# Point mutations in a nanobody directed at a Blautia YdhG-like protein

The target was a YdhG-like domain-containing protein from Blautia, possibly a single domain of it.

Target sequence: MDKGRIKNILFAADTFKECNQFLNDLANDLFEKGIIFDINKRAMSIKTKNARLICVSETLSYSGLFQRLPFDYYIFTGYARWEEHGFHKLCISRTKIGAKEIDDMNDLIRVMLGEEMLNGRGNDNKTS

Starting nanobody, numbered sequentially rather than by an antibody scheme: QVQLVESGGGLVRPGGSLRLSCAASGSTSSIFLTGWYRQAPGKQRELVARIHRLGFTNYADSVKGRFTISRDNAKNAVYLQMNSLKPEDTAVYYCNAAADDGEITEYWGQGTQVTVSS

This is the structural model for those sequences.
Amino acid sequence: MDKGRIKNILFAADTFKECNQFLNDLANDLFEKGIIFDINKRAMSIKTKNARLICVSETLSYSGLFQRLPFDYYIFTGYARWEEHGFHKLCISRTKIGAKEIDDMNDLIRVMLGEEMLNGRGNDNKTS
Amino acid sequence: QVQLVESGGGLVRPGGSLRLSCAASGSTSSIFLTGWYRQAPGKQRELVARIHRLGFTNYADSVKGRFTISRDNAKNAVYLQMNSLKPEDTAVYYCNAAADDGEITEYWGQGTQVTVSS
Repeated sequence: MDKGRIKNILFAADTFKECNQFLNDLANDLFEKGIIFDINKRAMSIKTKNARLICVSETLSYSGLFQRLPFDYYIFTGYARWEEHGFHKLCISRTKIGAKEIDDMNDLIRVMLGEEMLNGRGNDNKTS
Repeated sequence: QVQLVESGGGLVRPGGSLRLSCAASGSTSSIFLTGWYRQAPGKQRELVARIHRLGFTNYADSVKGRFTISRDNAKNAVYLQMNSLKPEDTAVYYCNAAADDGEITEYWGQGTQVTVSS
């Protein structure tokens, strides 16, 4: 039974190498934290019970998952952060109205667990 | 759909060894994570060891250096070699697998008893 929709997370970087490195780092971190995940290198994705992260890069053709999935969260690096850049415009167009940027790894892990973000590393780090 | 059958449990003296086996059948190509959990009477089930399709392994601190998990993909089997067994290792040991058939589902075996006593 579907207890709720899987949340879709878009990670955008300039190159395939950066996407691949991010996936490998995330997989290692999820495993060390005891989080059940599967990885599909052809689709450049990691999936947990609660979320799916899809990696895209400017230099590669877009996957079918990227083209079909509406994204709830996004992580933009490189040219994807430049609002005037075509890659930014493409990536943001795949996000839902109200999609939220994830800007630290702890919030990414919370979303992968089906939890709410804490707006960064937690509220105690926002005042420093 | 995945079925898991454990074997290899039994009674052993402290310091002894046992090898647990878990045979998987059904949609085994979708399995990405397999492992062993244990539950002693009155206690919560706890992770013992697990192995991911990527090759990552984890062990509970209490078994590190004594237990080894391994996988034989050709036989769709996962093994737990348990050495230097202690009375506190006494528990029902369960095989667990996670598979992705569009939705991530966990499967459990029925368990095999391991008893370590004089």

All structures and effects described here came from comparing predicted complexes, and none was measured.

Round 1. The mutation H52F replaced His52 in the nanobody's CDR2, which lay against the target's Phe31 and Phe37 and hydrogen-bonded to the Phe37 backbone. Predicted affinity fell sharply, and the variant could not be placed reliably on the target. Phenylalanine keeps an aromatic ring but has no side-chain donor or acceptor, so the histidine's hydrogen bond was probably important.

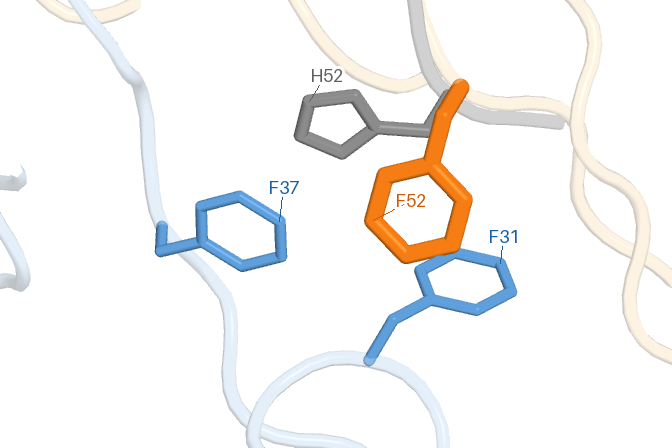
H52F is laid onto the earlier design's pose beside target Phe31 and Phe37, with the old side chain in gray, the new one in orange and target residues in blue. Dashes in these pictures mark polar contacts in a single prediction; the text follows the consensus of the predictions, so the two can differ.

Round 2. In CDR1, F32S removed a ring that rested on the target's Ile36, Phe37 and Asp38. The modelled interaction got weaker. Ser32 still touched Asp38 and formed a hydrogen bond to the Phe37 backbone, while the binder's Arg53 gained one to the Ile39 backbone and its Ile104 reached Phe37. These additions apparently did not repay the loss of a broad nonpolar surface over Ile36 and Phe37.

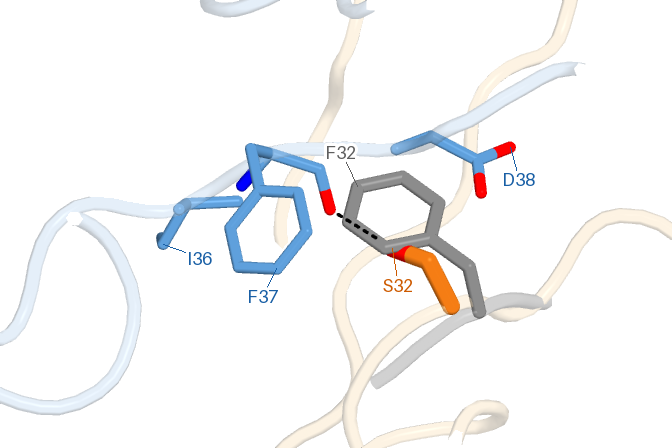
F32S is shown with target Ile36, Phe37 and Asp38.

Round 3. Arg50 of CDR2 ran alongside the target's Phe31 and Gly34 and donated a hydrogen bond to the Phe31 backbone. Its replacement in R50L was computed to be strongly unfavorable, and no dependable binding arrangement emerged. Leucine is shorter and wholly nonpolar, which suggests that arginine's reach, its polar tip or both mattered here.

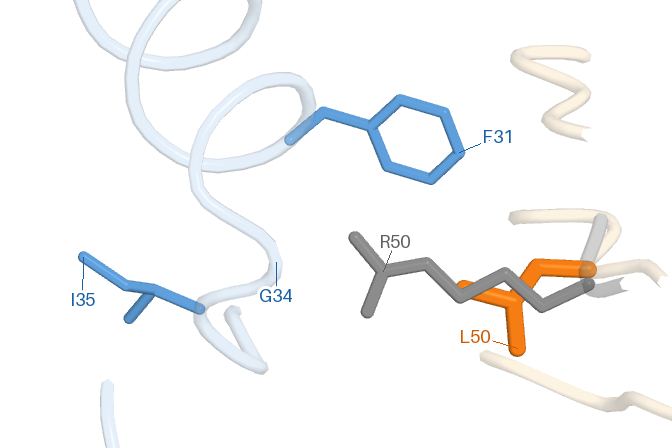
R50L is shown with target Phe31, Gly34 and Ile35.

Round 4. D100P altered Asp100 in CDR3, which formed a salt bridge with the target's Lys47 while touching the like-charged Asp38. Predicted affinity was much lower, with the geometry of the complex left uncertain. Losing the salt bridge was a likely cause, although proline also restricts the backbone and might have distorted the loop.

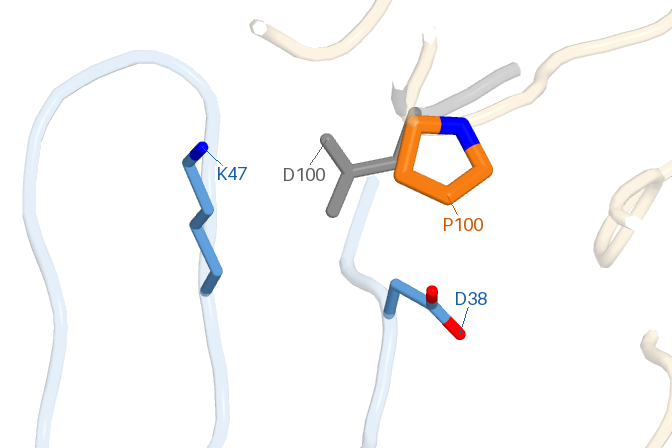
D100P is shown with target Asp38 and Lys47.

Round 5. D100K reversed the charge of the same aspartate, between the target's Asp38 and Lys47. Again the modelled interaction got far weaker, and the nanobody found no trustworthy position. A lysine could in principle have paired with Asp38, but it would also have faced Lys47 with a like charge. Attraction to Lys47 seemed to be worth more than relief of the repulsion from Asp38.

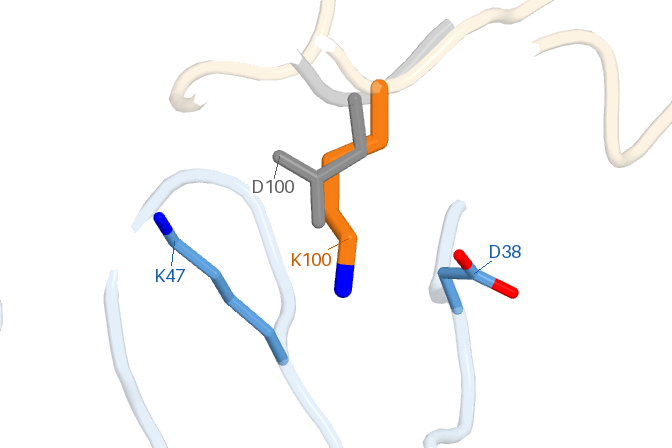
D100K is shown with target Asp38 and Lys47.

Round 6. Ala98 of CDR3 only grazed the target's Ile36, and A98R put a long, charged side chain in its place. The result was a steep drop in predicted affinity and no well-defined complex. So light a contact explained little, but there may have been no room for arginine, or no way to accommodate its charge beside the nonpolar Ile36.

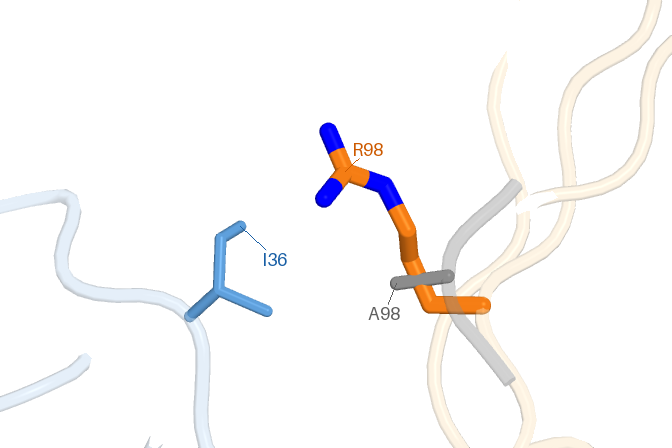
A98R is shown with target Ile36.

Round 7. L33V shortened a CDR1 side chain that sat against the target's Ile36. Predicted affinity was lower. Val33 merely brushed Phe31 and Ile36, and the binder's Leu54 lost its contact with Phe37. Valine, a carbon smaller and branched closer to the backbone, probably could not fill the space that leucine had occupied.

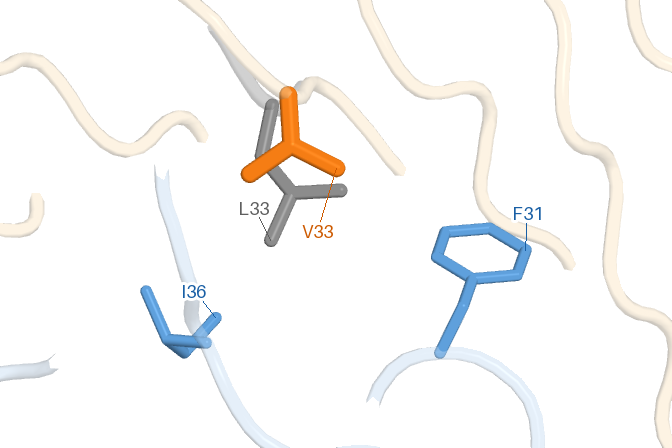
L33V is shown with target Phe31 and Ile36.

Round 8. Phe56 in CDR2 touched Ala27, Asn28 and Phe31 on a target helix, as well as Phe37 in a nearby loop. F56L exchanged its ring for a smaller aliphatic group, and predicted affinity rose, so this variant became the current lead. Leu56 retained only the contact with Phe31, while the binder's Asp100 now also lay against Lys47. The contacts did not readily explain the gain, though a smaller residue may have let the nanobody settle more comfortably.

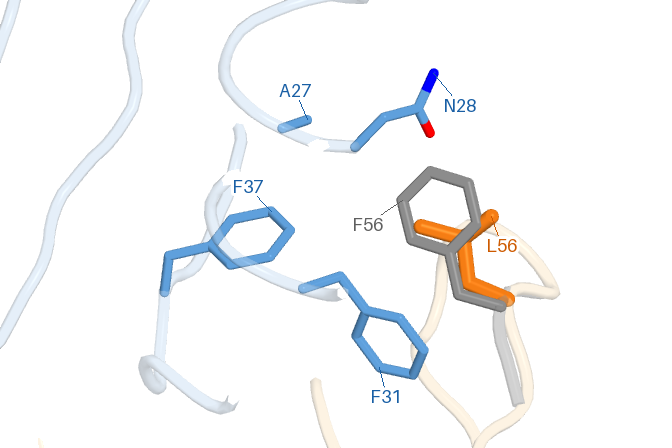
F56L is shown with target Ala27, Asn28, Phe31 and Phe37.

Round 9. With Leu56 carried forward, I104D placed a carboxylate in CDR3 where isoleucine had nestled against the target's Lys47, Thr48 and Lys49. The mutation was computed to be highly unfavorable, and the predicted placement became unreliable. Although neighboring lysines might seem to invite an acid, much of a lysine side chain is hydrocarbon. The isoleucine probably covered that nonpolar surface in a way that aspartate could not.

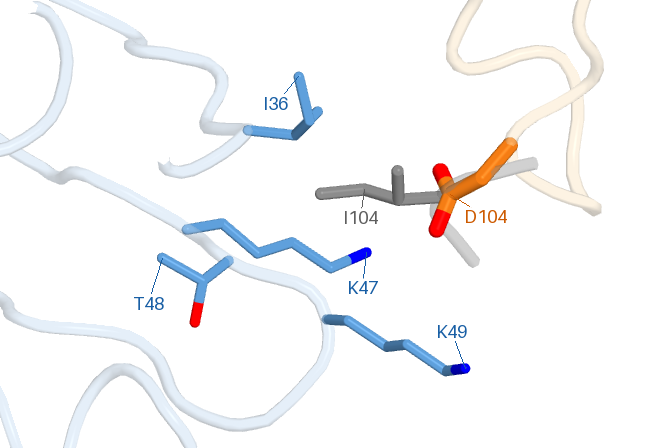
I104D is shown with target Ile36, Lys47, Thr48 and Lys49.

Round 10. Leu54 of CDR2 contacted the target's Phe37 and Ile39, and L54M substituted a longer, more flexible hydrophobic residue. Predicted affinity was essentially unchanged, and the current lead kept its leucine. Met54 preserved both contacts and extended to Ala27. The site appeared to accept either nonpolar shape, with no evident reward for the extra reach.

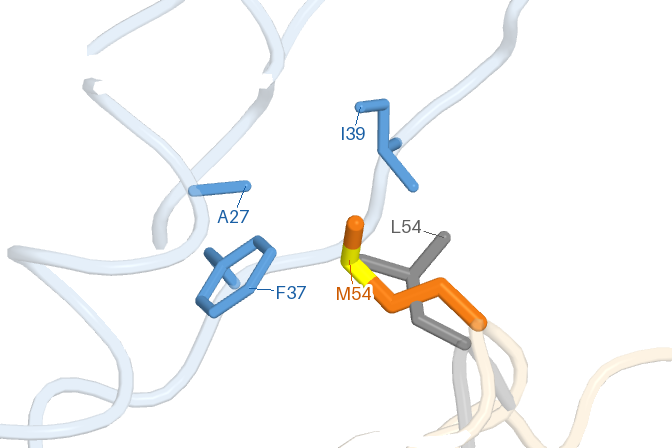
L54M is shown with target Ala27, Phe37 and Ile39.

Round 11. In the current lead, Asp100 lay against the target's Lys47 and formed a salt bridge with it, still close to Asp38. D100F, which introduced an uncharged ring, made the modelled interaction much weaker and left the binding mode unresolved. Proline, lysine and phenylalanine differ widely, yet all lack a negative charge, so the lost pairing with Lys47 was the simplest common explanation.

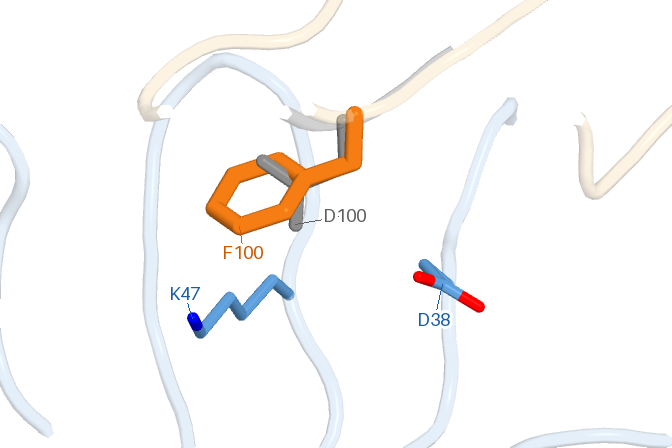
D100F is shown with target Asp38 and Lys47.

Round 12. Glu106 in CDR3 touched the target's Ile36 and formed a salt bridge with Lys49. With E106Q, which neutralized the charge at nearly constant size, predicted affinity fell and the mutation was not retained. Gln106 stayed against Ile36, but the bridge was gone. Because the shape had hardly changed, the loss pointed fairly directly to the charge.

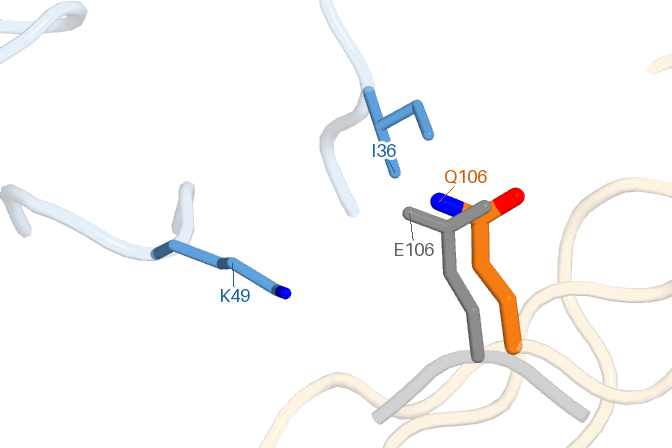
E106Q is shown with target Ile36 and Lys49.

Round 13. R50I returned to Arg50, which in the current lead contacted the target's Phe31 and Gly34 without its earlier backbone hydrogen bond. The mutation was computed to be unfavorable. Ile50 remained against Phe31 but no longer met Gly34, consistent with a need for a longer side chain. It was unclear why isoleucine cost less than leucine had, and the two were tested in different backgrounds.

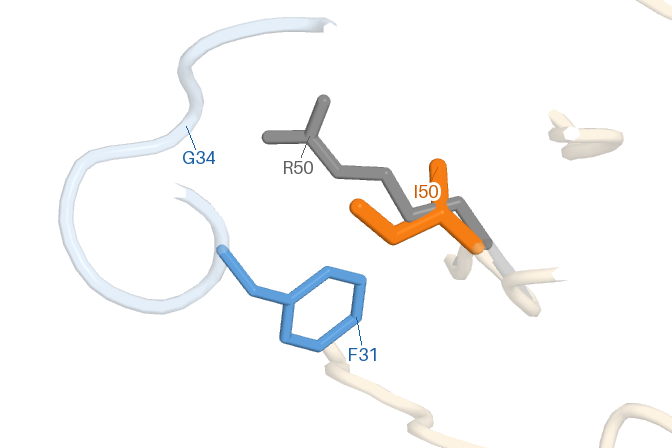
R50I is shown with target Phe31 and Gly34.

Round 14. R50F put an aromatic ring in place of the same arginine, beside the target's Phe31 and Gly34. Predicted affinity fell a long way, and no convincing complex was obtained. Bulk alone evidently did not substitute for arginine. All three hydrophobic replacements lacked its slender, flexible chain and charged tip, and the results could not separate those features.

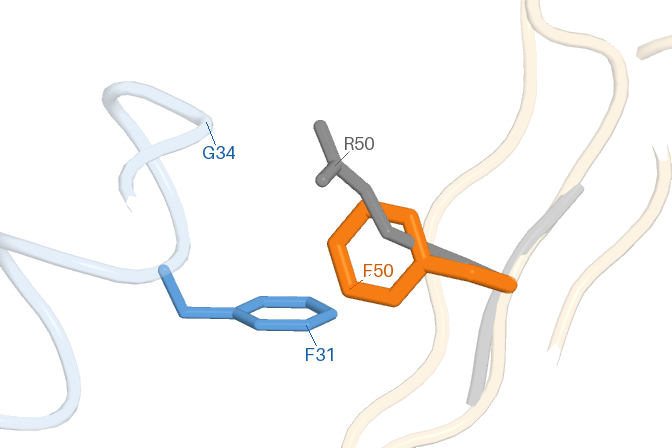
R50F is laid onto the earlier design's pose beside target Phe31 and Gly34.

Round 15. Arg53 of CDR2 formed a salt bridge with Asp38 on a target strand, and R53K kept its positive charge on a smaller head group. The modelled interaction got stronger, and the mutation joined F56L in the current lead. Lys53 maintained the bridge, hydrogen-bonded to the Ile39 backbone and leaned against Ile39, while the binder's Asp100 regained contact with Asp38. The compact amino group probably fitted this strand more closely than the broad guanidinium had.

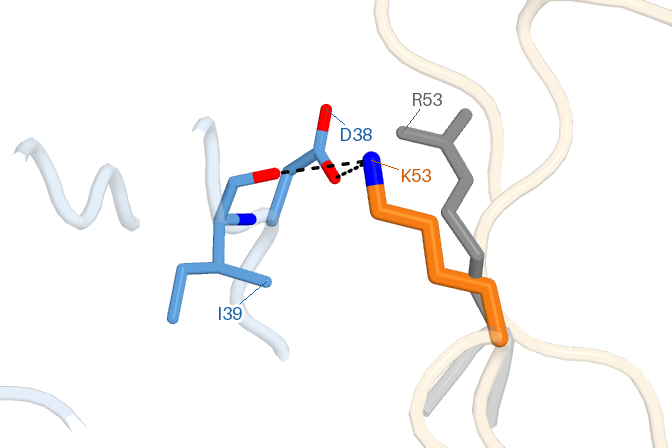
R53K is shown with target Asp38 and Ile39.

The best design overall was R53K+F56L. Its predicted affinity was much higher than that of the starting nanobody, and its interface was modelled with confidence.

Final sequence: QVQLVESGGGLVRPGGSLRLSCAASGSTSSIFLTGWYRQAPGKQRELVARIHKLGLTNYADSVKGRFTISRDNAKNAVYLQMNSLKPEDTAVYYCNAAADDGEITEYWGQGTQVTVSS

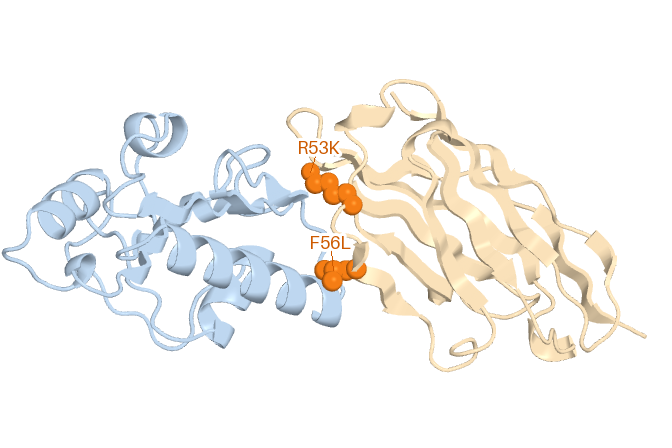
The whole final complex is shown with the target in pale blue, the binder in pale orange and the side chains that differ from the start as orange spheres.

Taken together, the predictions favored a binder that covered the target's nonpolar Phe31, Ile36 and Phe37 and complemented the charges nearby. On the binder, the covering called for a large hydrophobe such as Phe32, leucine rather than valine at 33, leucine or methionine at 54, and leucine rather than phenylalanine at 56. His52 was preferred for its apparent ability to combine ring contact with a hydrogen bond to the target backbone, and Arg50 for lying along Phe31 and Gly34.

Among the charges, the predictions favored the binder's Lys53 opposite the target's Asp38, Asp100 opposite Lys47 and Glu106 opposite Lys49, with the nonpolar Ile104 against the stretch from Lys47 to Lys49. They argued against removing either of those binder acids, shrinking residues 32 or 33, making 50 or 52 purely hydrophobic, and introducing arginine at 98 or aspartate at 104.